# Designing a minibinder for a Bacteroidota DUF4377 domain-containing protein

Target sequence: MKNIIFLSLFAIILFANCQDEVTPPDNNNDLVEATITMPNPMACPTICCSGWFIDIDGVQHHFIDFPEDSDFTSADIENYPVEVLISYEDSDECWEITIVLLEIEAN

Starting binder: SFKEEFKFIFREFKNLAGDPEDKEKHREKLEEFEEFEEDFKEYLKEKGEVDDDELEILLMIESIIDYIKRVLYN

Computed backbone of the complex, before any changes:
């Protein structure tokens, strides 16, 4: 009488997600909530008539461009307003009103 | 100066545009912004020339006024 041997080896244990390596590097702790409220409604031939308005802590700001390497861009916006997570810095552009987005993610 | 005043106008406009339903505030700001534009054009006419910053203000304030009129009358 020969034995029937089924080899079911759990050779692979996928440990779900020790989150140490999936932890985003650095900057997520520095991102703030913001809301892109509308495209800049101005129509004139200067760069300061372009871009978007964005609400940060109840204060409207203006920005001209998404970050160069951003996965989130204007093409991802179907409807306004849009909730996002950002980091940014002040700039001298457009009468010192315009901020520069450094990072942006969907929220 | 007109440059400093325009900086405040742009800040005010950003906040105004975020509340398109407040027609009364749009009427108030339209009146203020039209007065600024009139005064600025008068100043430029007497000065006799326009620098790049002043040209930008002219283009932007006209666009701001046109937008507010569209909100009010469209």
């Amino acid at each position: 009488m020969k034995n029937i041997i089924f080899l079911s080896l759990f050779a692979i244990i996928l440990f779900a997600n020790c989150q140490d390596e999936v932890t985003p590097p650095d900057n997520n702790n520095d991102l703030v909530e913001a809301t892109i409220t509308m495209p800049n409604p101005m129509a004139c031939p200067t760069i300061c008539c372009s871009g978007w308005f964005i609400d940060i802590d109840g204060v409207q700001h203006h920005f001209i461009d998404f970050p160069e390497d951003s996965d989130f861009t204007s093409a991802d916006i179907e409807n306004y307003p849009v909730e996002v997570l950002i980091s940014y810095e002040d700039s001298d552009e457009c009468w010192e009103i315009t901020i520069v987005l450094l990072e942006i993610e969907a929220n | 100066s007109f440059k400093e005043e325009f900086k405040f106008i742009f800040r005010e406009f950003k906040n105004l545009a975020g509340d398109p339903e407040d027609k009364e505030k749009h009427r108030e700001k339209l009146e203020e912004f039209e007065e600024f534009e009139e005064d600025f054009k008068e100043y430029l006419k007497e000065k006799g020339e326009v620098d790049d910053d002043e040209l930008e203000i002219l283009l932007m304030i006209e666009s701001i006024i046109d937008y507010i009129k569209r909100v009010l009358y469209n």

All structures and binding changes here are computed predictions, not experimental observations.

## Helices 1 and 3

The first candidate changes the binder's alanine 17 to methionine and glutamate 56 to tyrosine, and it ranks far lower than the starting design, which remains the template. In the template, Ala17 on helix 1 rests against target Phe53, while Glu56 on helix 3 touches target Thr46 and Trp95 and hydrogen-bonds to the latter. The candidate has no reliable pose. Either larger side chain might crowd the interface.

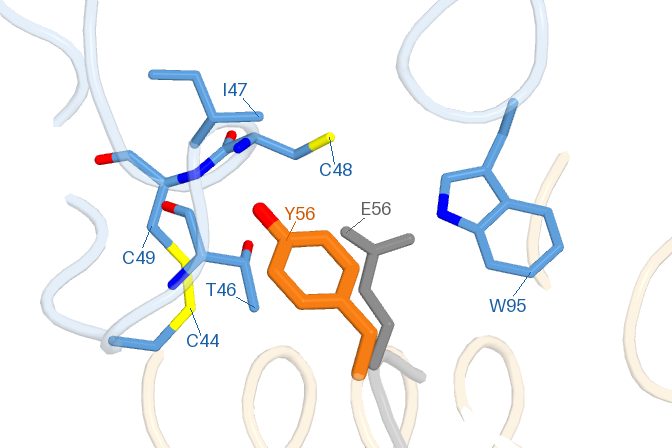
Glutamate 56 to tyrosine, overlaid on the template's pose near target Thr46 and Trp95, with the old side chain gray, the new one orange and target residues blue. Each close-up shows one of several predicted models, with close polar atoms joined by dashes; some don't hold up in repeat predictions, and the text doesn't count them.

Changing phenylalanine 6 to isoleucine, on helix 1, is predicted to be harmful. Both side chains touch target Trp95, but a branched aliphatic group probably covers the indole less well than a ring does. Binder Lys14 also loses its hydrogen bond to the target's Gln60 backbone and its contact with Ile97.

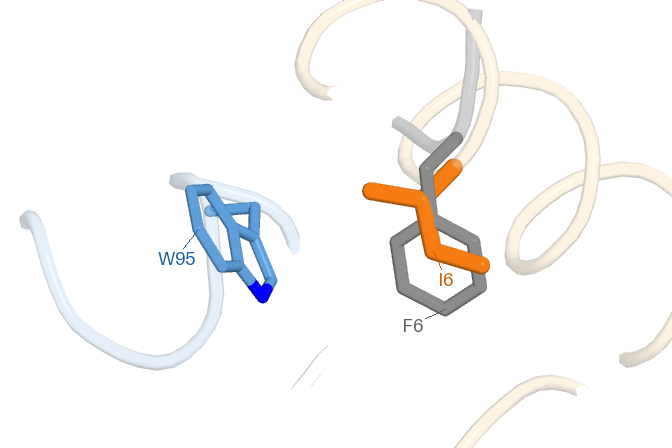
Phenylalanine 6 to isoleucine, beside target Trp95.

With tyrosine 67 changed to glutamate on helix 3, the modelled interaction gets much weaker. The tyrosine lies against target Pro41, a favorable pairing of rings, whereas the candidate cannot be placed with confidence. A carboxylate is probably a poor partner for this nonpolar surface.

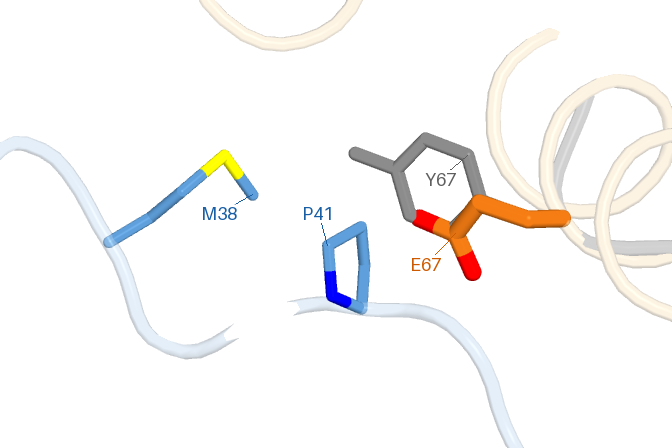
Tyrosine 67 to glutamate, overlaid on the template's pose near target Met38 and Pro41.

## The loop after helix 1, and helix 2

The next candidate combines glycine 18 to proline with lysine 45 to glutamate, and it ranks higher. In the loop, Gly18 only grazes target Gln60, while Pro18 settles against target Thr37 and Met38. Binder Arg11 gives up its contact with target Ile97. Position 45, on helix 2, makes no lasting contact in either form. Proline's added surface and rigidity are a plausible explanation, though the charge reversal could also contribute. Both edits enter the template.

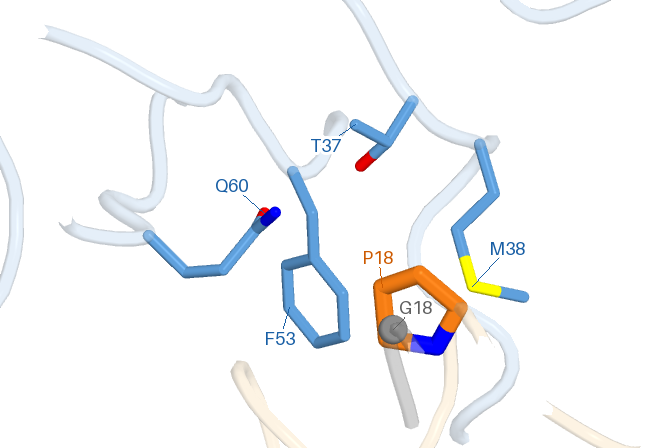
Glycine 18 to proline, with target Thr37, Met38, Phe53 and Gln60.

## Around target Thr46 and Trp95

Changing glutamate 56 to valine is predicted to be strongly deleterious. The template's glutamate lies against target Thr46 and Trp95, and no dependable pose emerges with valine. It is shorter, cannot accept hydrogen bonds and is less suited to a helix, any of which could matter.

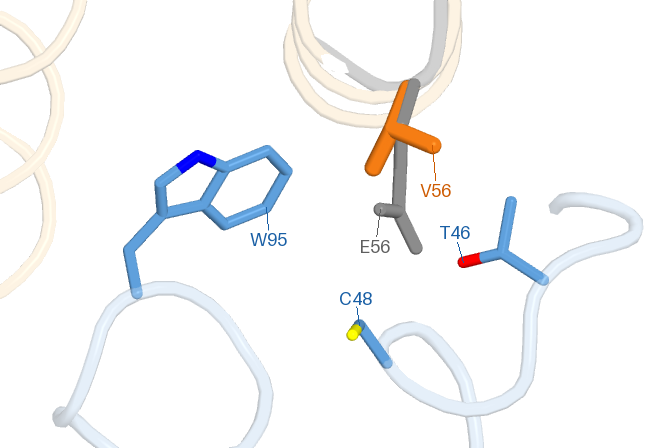
Glutamate 56 to valine, overlaid on the template's pose near target Thr46, Cys48 and Trp95.

A candidate changing glutamate 56 to arginine ranks far worse. Its placement against target Thr46 and Trp95 is uncertain too. Arginine is long and polar, but it is positive and donates hydrogen bonds, so the site appears to want something more specific to glutamate, perhaps its acceptor oxygens.

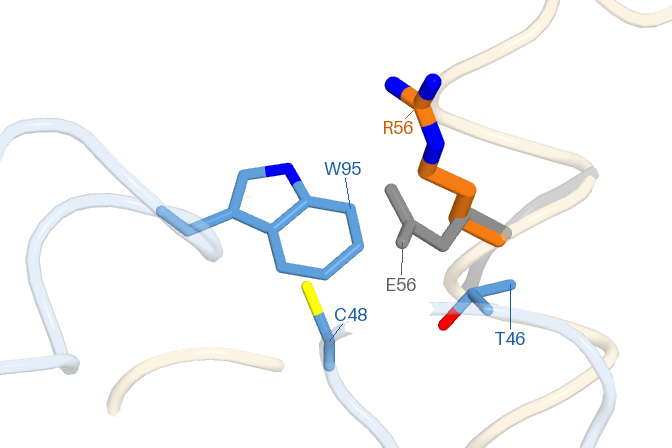
Glutamate 56 to arginine, overlaid on the template's pose near target Thr46, Cys48 and Trp95.

Pairing lysine 7 to phenylalanine with glutamate 56 to proline gives a much lower-ranking candidate. Lys7, on helix 1, touches target Trp95 and Ile97 and forms a salt bridge with Glu96. Phenylalanine cannot make that bridge, and proline may distort helix 3 besides removing the glutamate. No trustworthy pose results, and the two effects cannot be separated.

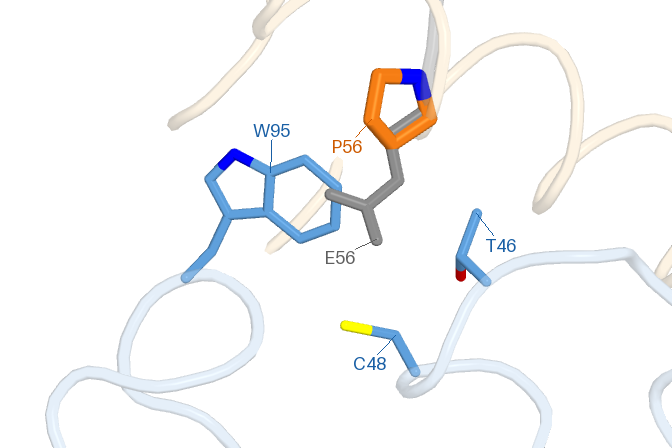
Glutamate 56 to proline, overlaid on the template's pose near target Thr46, Cys48 and Trp95.

## Around target Pro41, Met42 and Phe53

Changing tyrosine 67 to leucine is predicted to be very harmful. Leu67 ends up against target Ile97 instead of Pro41, suggesting that the binder has shifted. The salt bridge from binder Lys7 to target Glu96 disappears, as do the contacts of Lys14 with target Ile97 and Ala17 with target Phe53. Being hydrophobic is apparently not enough here.

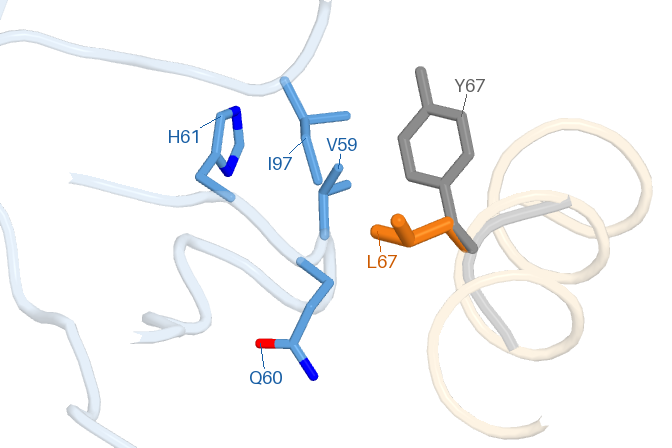
Tyrosine 67 to leucine, with the old binder overlaid on the new pose, near target Val59, Gln60, His61 and Ile97.

When lysine 14 is changed to alanine on helix 1, the modelled interaction gets stronger. Lysine reaches across target Phe53, Gln60, His61, His62 and Ile97, and alanine keeps only Phe53 and Gln60. The binder's neighboring residues gain, however: Arg11 hydrogen-bonds to the target's Gln60 backbone, Phe10 reaches His62, and Lys7 lies against Glu96. Ala17 leaves target Phe53, and Glu56 no longer packs against target Trp95, although it hydrogen-bonds to it. Removing a long, charged side chain may let the helix seat better. This candidate becomes the template.

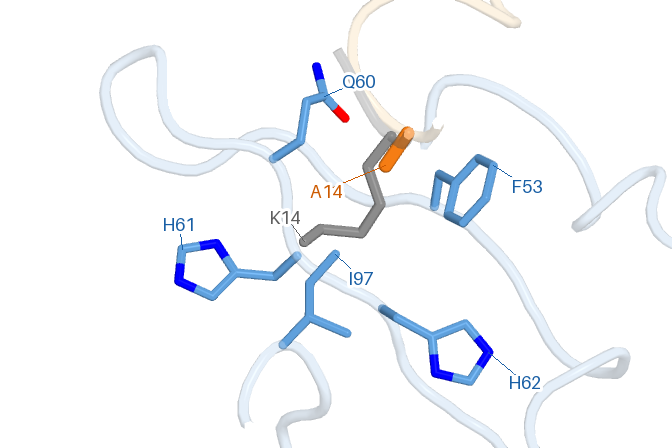
Lysine 14 to alanine, with target Phe53, Gln60, His61, His62 and Ile97.

A candidate with isoleucine 64 changed to threonine and tyrosine 67 to methionine, both on helix 3, ranks lower. Met67 keeps the contact with target Pro41, and binder Glu56 packs against target Trp95 again. However, the smaller, polar Thr64 hardly reaches target Met42, which isoleucine covers. That lost nonpolar contact is the likelier cause, though this pair alone cannot establish it.

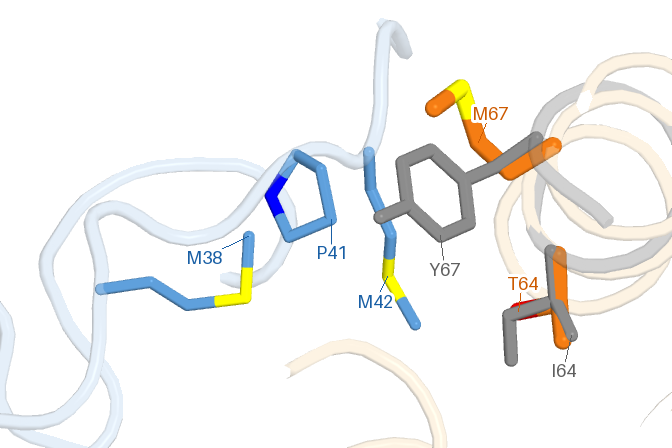
Isoleucine 64 to threonine and tyrosine 67 to methionine, with target Met38, Pro41 and Met42.

## The target's Trp95 to Ile97 loop

Together, lysine 7 to leucine and glutamate 56 to serine are predicted to be deleterious. Leu7 touches target Trp95 and Ile97 but forfeits the salt bridge to Glu96. The template's Glu56 hydrogen-bonds to target Thr46 and Trp95, whereas Ser56, probably too short, merely touches Trp95. Binder Asp53 also comes away from that tryptophan. Either edit could be responsible.

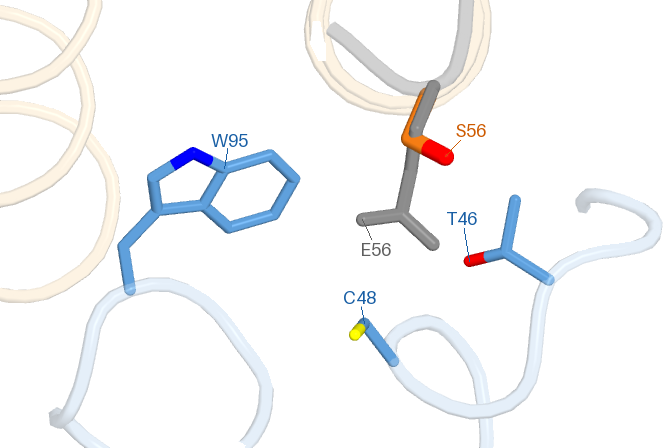
Glutamate 56 to serine, with target Thr46, Cys48 and Trp95.

## The middle of helix 1

Changing phenylalanine 13 to lysine makes the modelled interaction far weaker. The ring sits among target Pro41, Met42 and Phe53, and with lysine no convincing pose is found. Burying a charge in this nonpolar patch would be costly, and the ring's broad surface is gone as well.

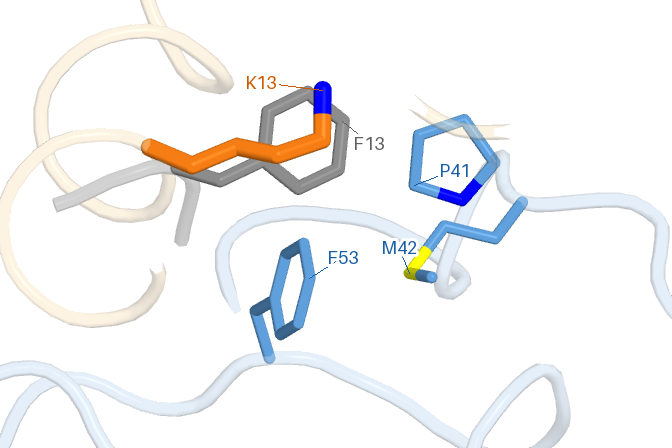
Phenylalanine 13 to lysine, overlaid on the template's pose near target Pro41, Met42 and Phe53.

The candidate combining arginine 11 to aspartate and phenylalanine 13 to leucine ranks much worse. Arg11 touches target Val59 and Ile97 and bonds to the Gln60 backbone, while Asp11 only brushes Ile97. Leu13 has no stable contact with the target. Binder Lys3 and Lys7 leave target Trp95 and Asn15 leaves target Gln60, although Met60 gains target Cys49. Helix 1 seems to peel away, through one edit or both.

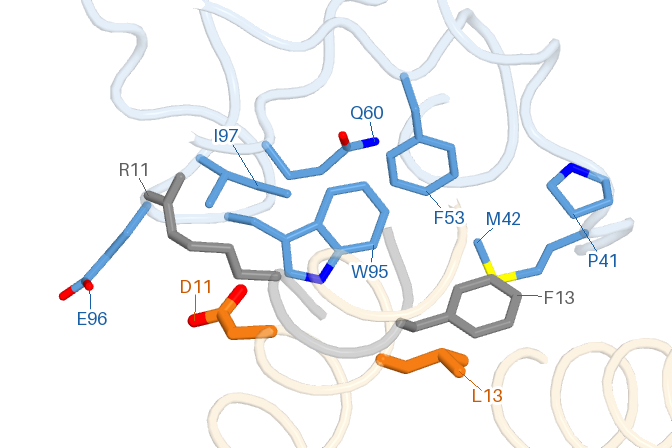
Arginine 11 to aspartate and phenylalanine 13 to leucine, with target Pro41, Met42, Phe53, Gln60 and Ile97.

Changing phenylalanine 10 to leucine is predicted to be neutral, so the template is unchanged. Leucine keeps target Met42 and Ile97 and trades Phe53 and His62 for Trp95. The new nonpolar contact may offset those losses, suggesting that a ring is optional here.

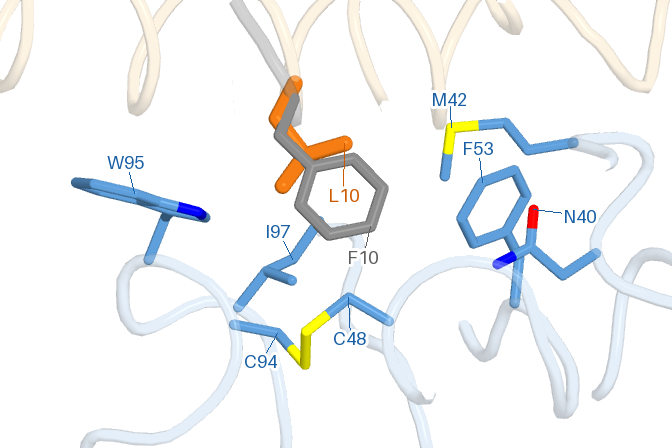
Phenylalanine 10 to leucine, with target Met42, Phe53, Trp95 and Ile97.

## Binder positions facing Trp95, Pro41 and Met42

With phenylalanine 6 changed to valine, the candidate ranks lower. Valine still touches target Trp95, but binder Glu56 loses its hydrogen bond to that residue. The phenyl ring may help hold the indole in position for its other partners.

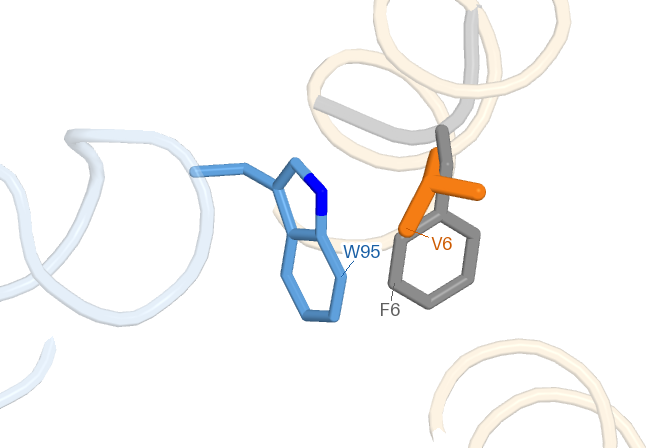
Phenylalanine 6 to valine, beside target Trp95.

Changing tyrosine 67 to methionine on its own is predicted to be harmless but no improvement, and it is not kept. Methionine preserves the contact with target Pro41, perhaps because its long, flexible chain reaches where leucine's does not. This points to isoleucine 64 to threonine as the costly edit in the earlier pair.

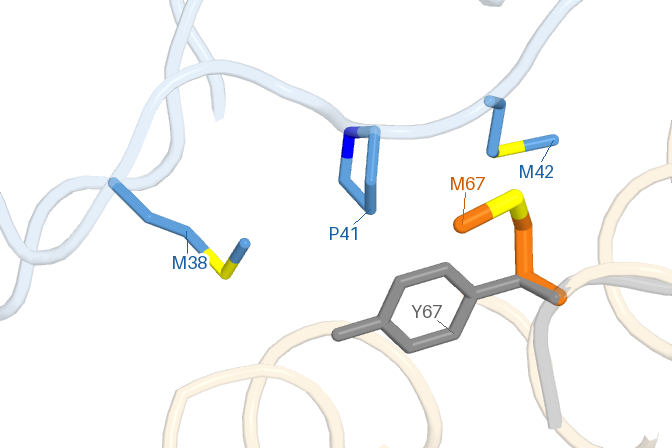
Tyrosine 67 to methionine, with target Met38, Pro41 and Met42.

Combining phenylalanine 10 to tyrosine with glutamate 56 to tyrosine is predicted to be highly deleterious. Tyr10 keeps target Met42 and Ile97 but loses Phe53 and His62. Tyr56 touches target Thr46 and Trp95 without glutamate's hydrogen bonds, and binder Lys3 and Asp53 leave Trp95. Binder Asn15, Ala17 and Tyr67 gain interactions with target Gln60, Phe53 and Met38 respectively, without making up the difference. Earlier results cast suspicion on position 56, but the added hydroxyl at 10 is not tested alone.

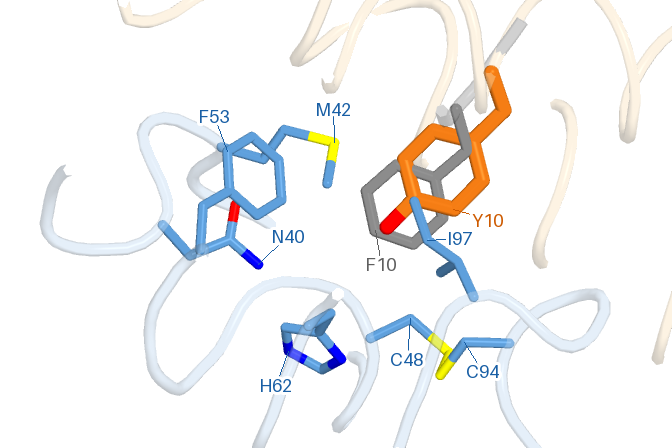
Phenylalanine 10 to tyrosine, with target Met42, Phe53, His62 and Ile97.

Changing phenylalanine 6 to glycine weakens the modelled interaction. Glycine scarcely meets target Trp95 and may also loosen the helix. Binder Phe10 gains target Cys94, but Asp53 leaves target Trp95, Lys7 no longer packs against target Glu96, and Glu56 loses its bond to target Thr46. Again, the ring seems to support its neighbors.

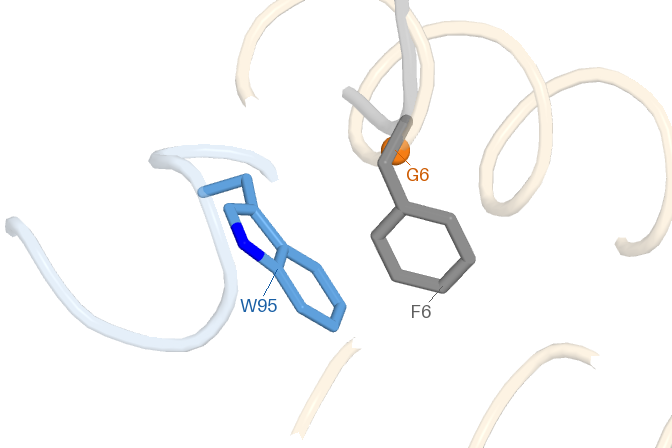
Phenylalanine 6 to glycine, beside target Trp95.

## What this target wants from a binder

The best design carries glycine 18 to proline, lysine 45 to glutamate and lysine 14 to alanine. It ranks far higher than the start and has a confidently predicted interface.

Final binder: SFKEEFKFIFREFANLAPDPEDKEKHREKLEEFEEFEEDFKEYLEEKGEVDDDELEILLMIESIIDYIKRVLYN

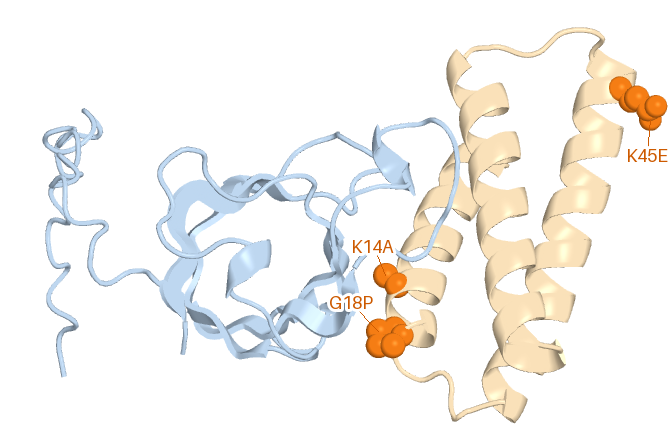
The final complex, with the target pale blue, the binder pale orange and side chains that differ from the start as orange spheres.

Around target Trp95, the predictions favor an aromatic ring at binder position 6 and glutamate at 56, which also bonds to target Thr46. Every candidate replacing either ranks lower. Lys7 adds a salt bridge to target Glu96, though it is never tested alone.

Over target Pro41, Met42 and Phe53, they favor nonpolar side chains of suitable shape: phenylalanine at binder position 13, phenylalanine or leucine at 10, tyrosine or methionine at 67, and probably isoleucine at 64. Near target Gln60, they favor a small residue at 14, with Arg11 bonding to the target backbone. Pro18 adds contact with target Thr37 and Met38, although its benefit is not separated from that of Glu45.

The predictions argue against shrinking position 6, replacing Glu56, putting lysine at 13, or using glutamate or leucine at 67.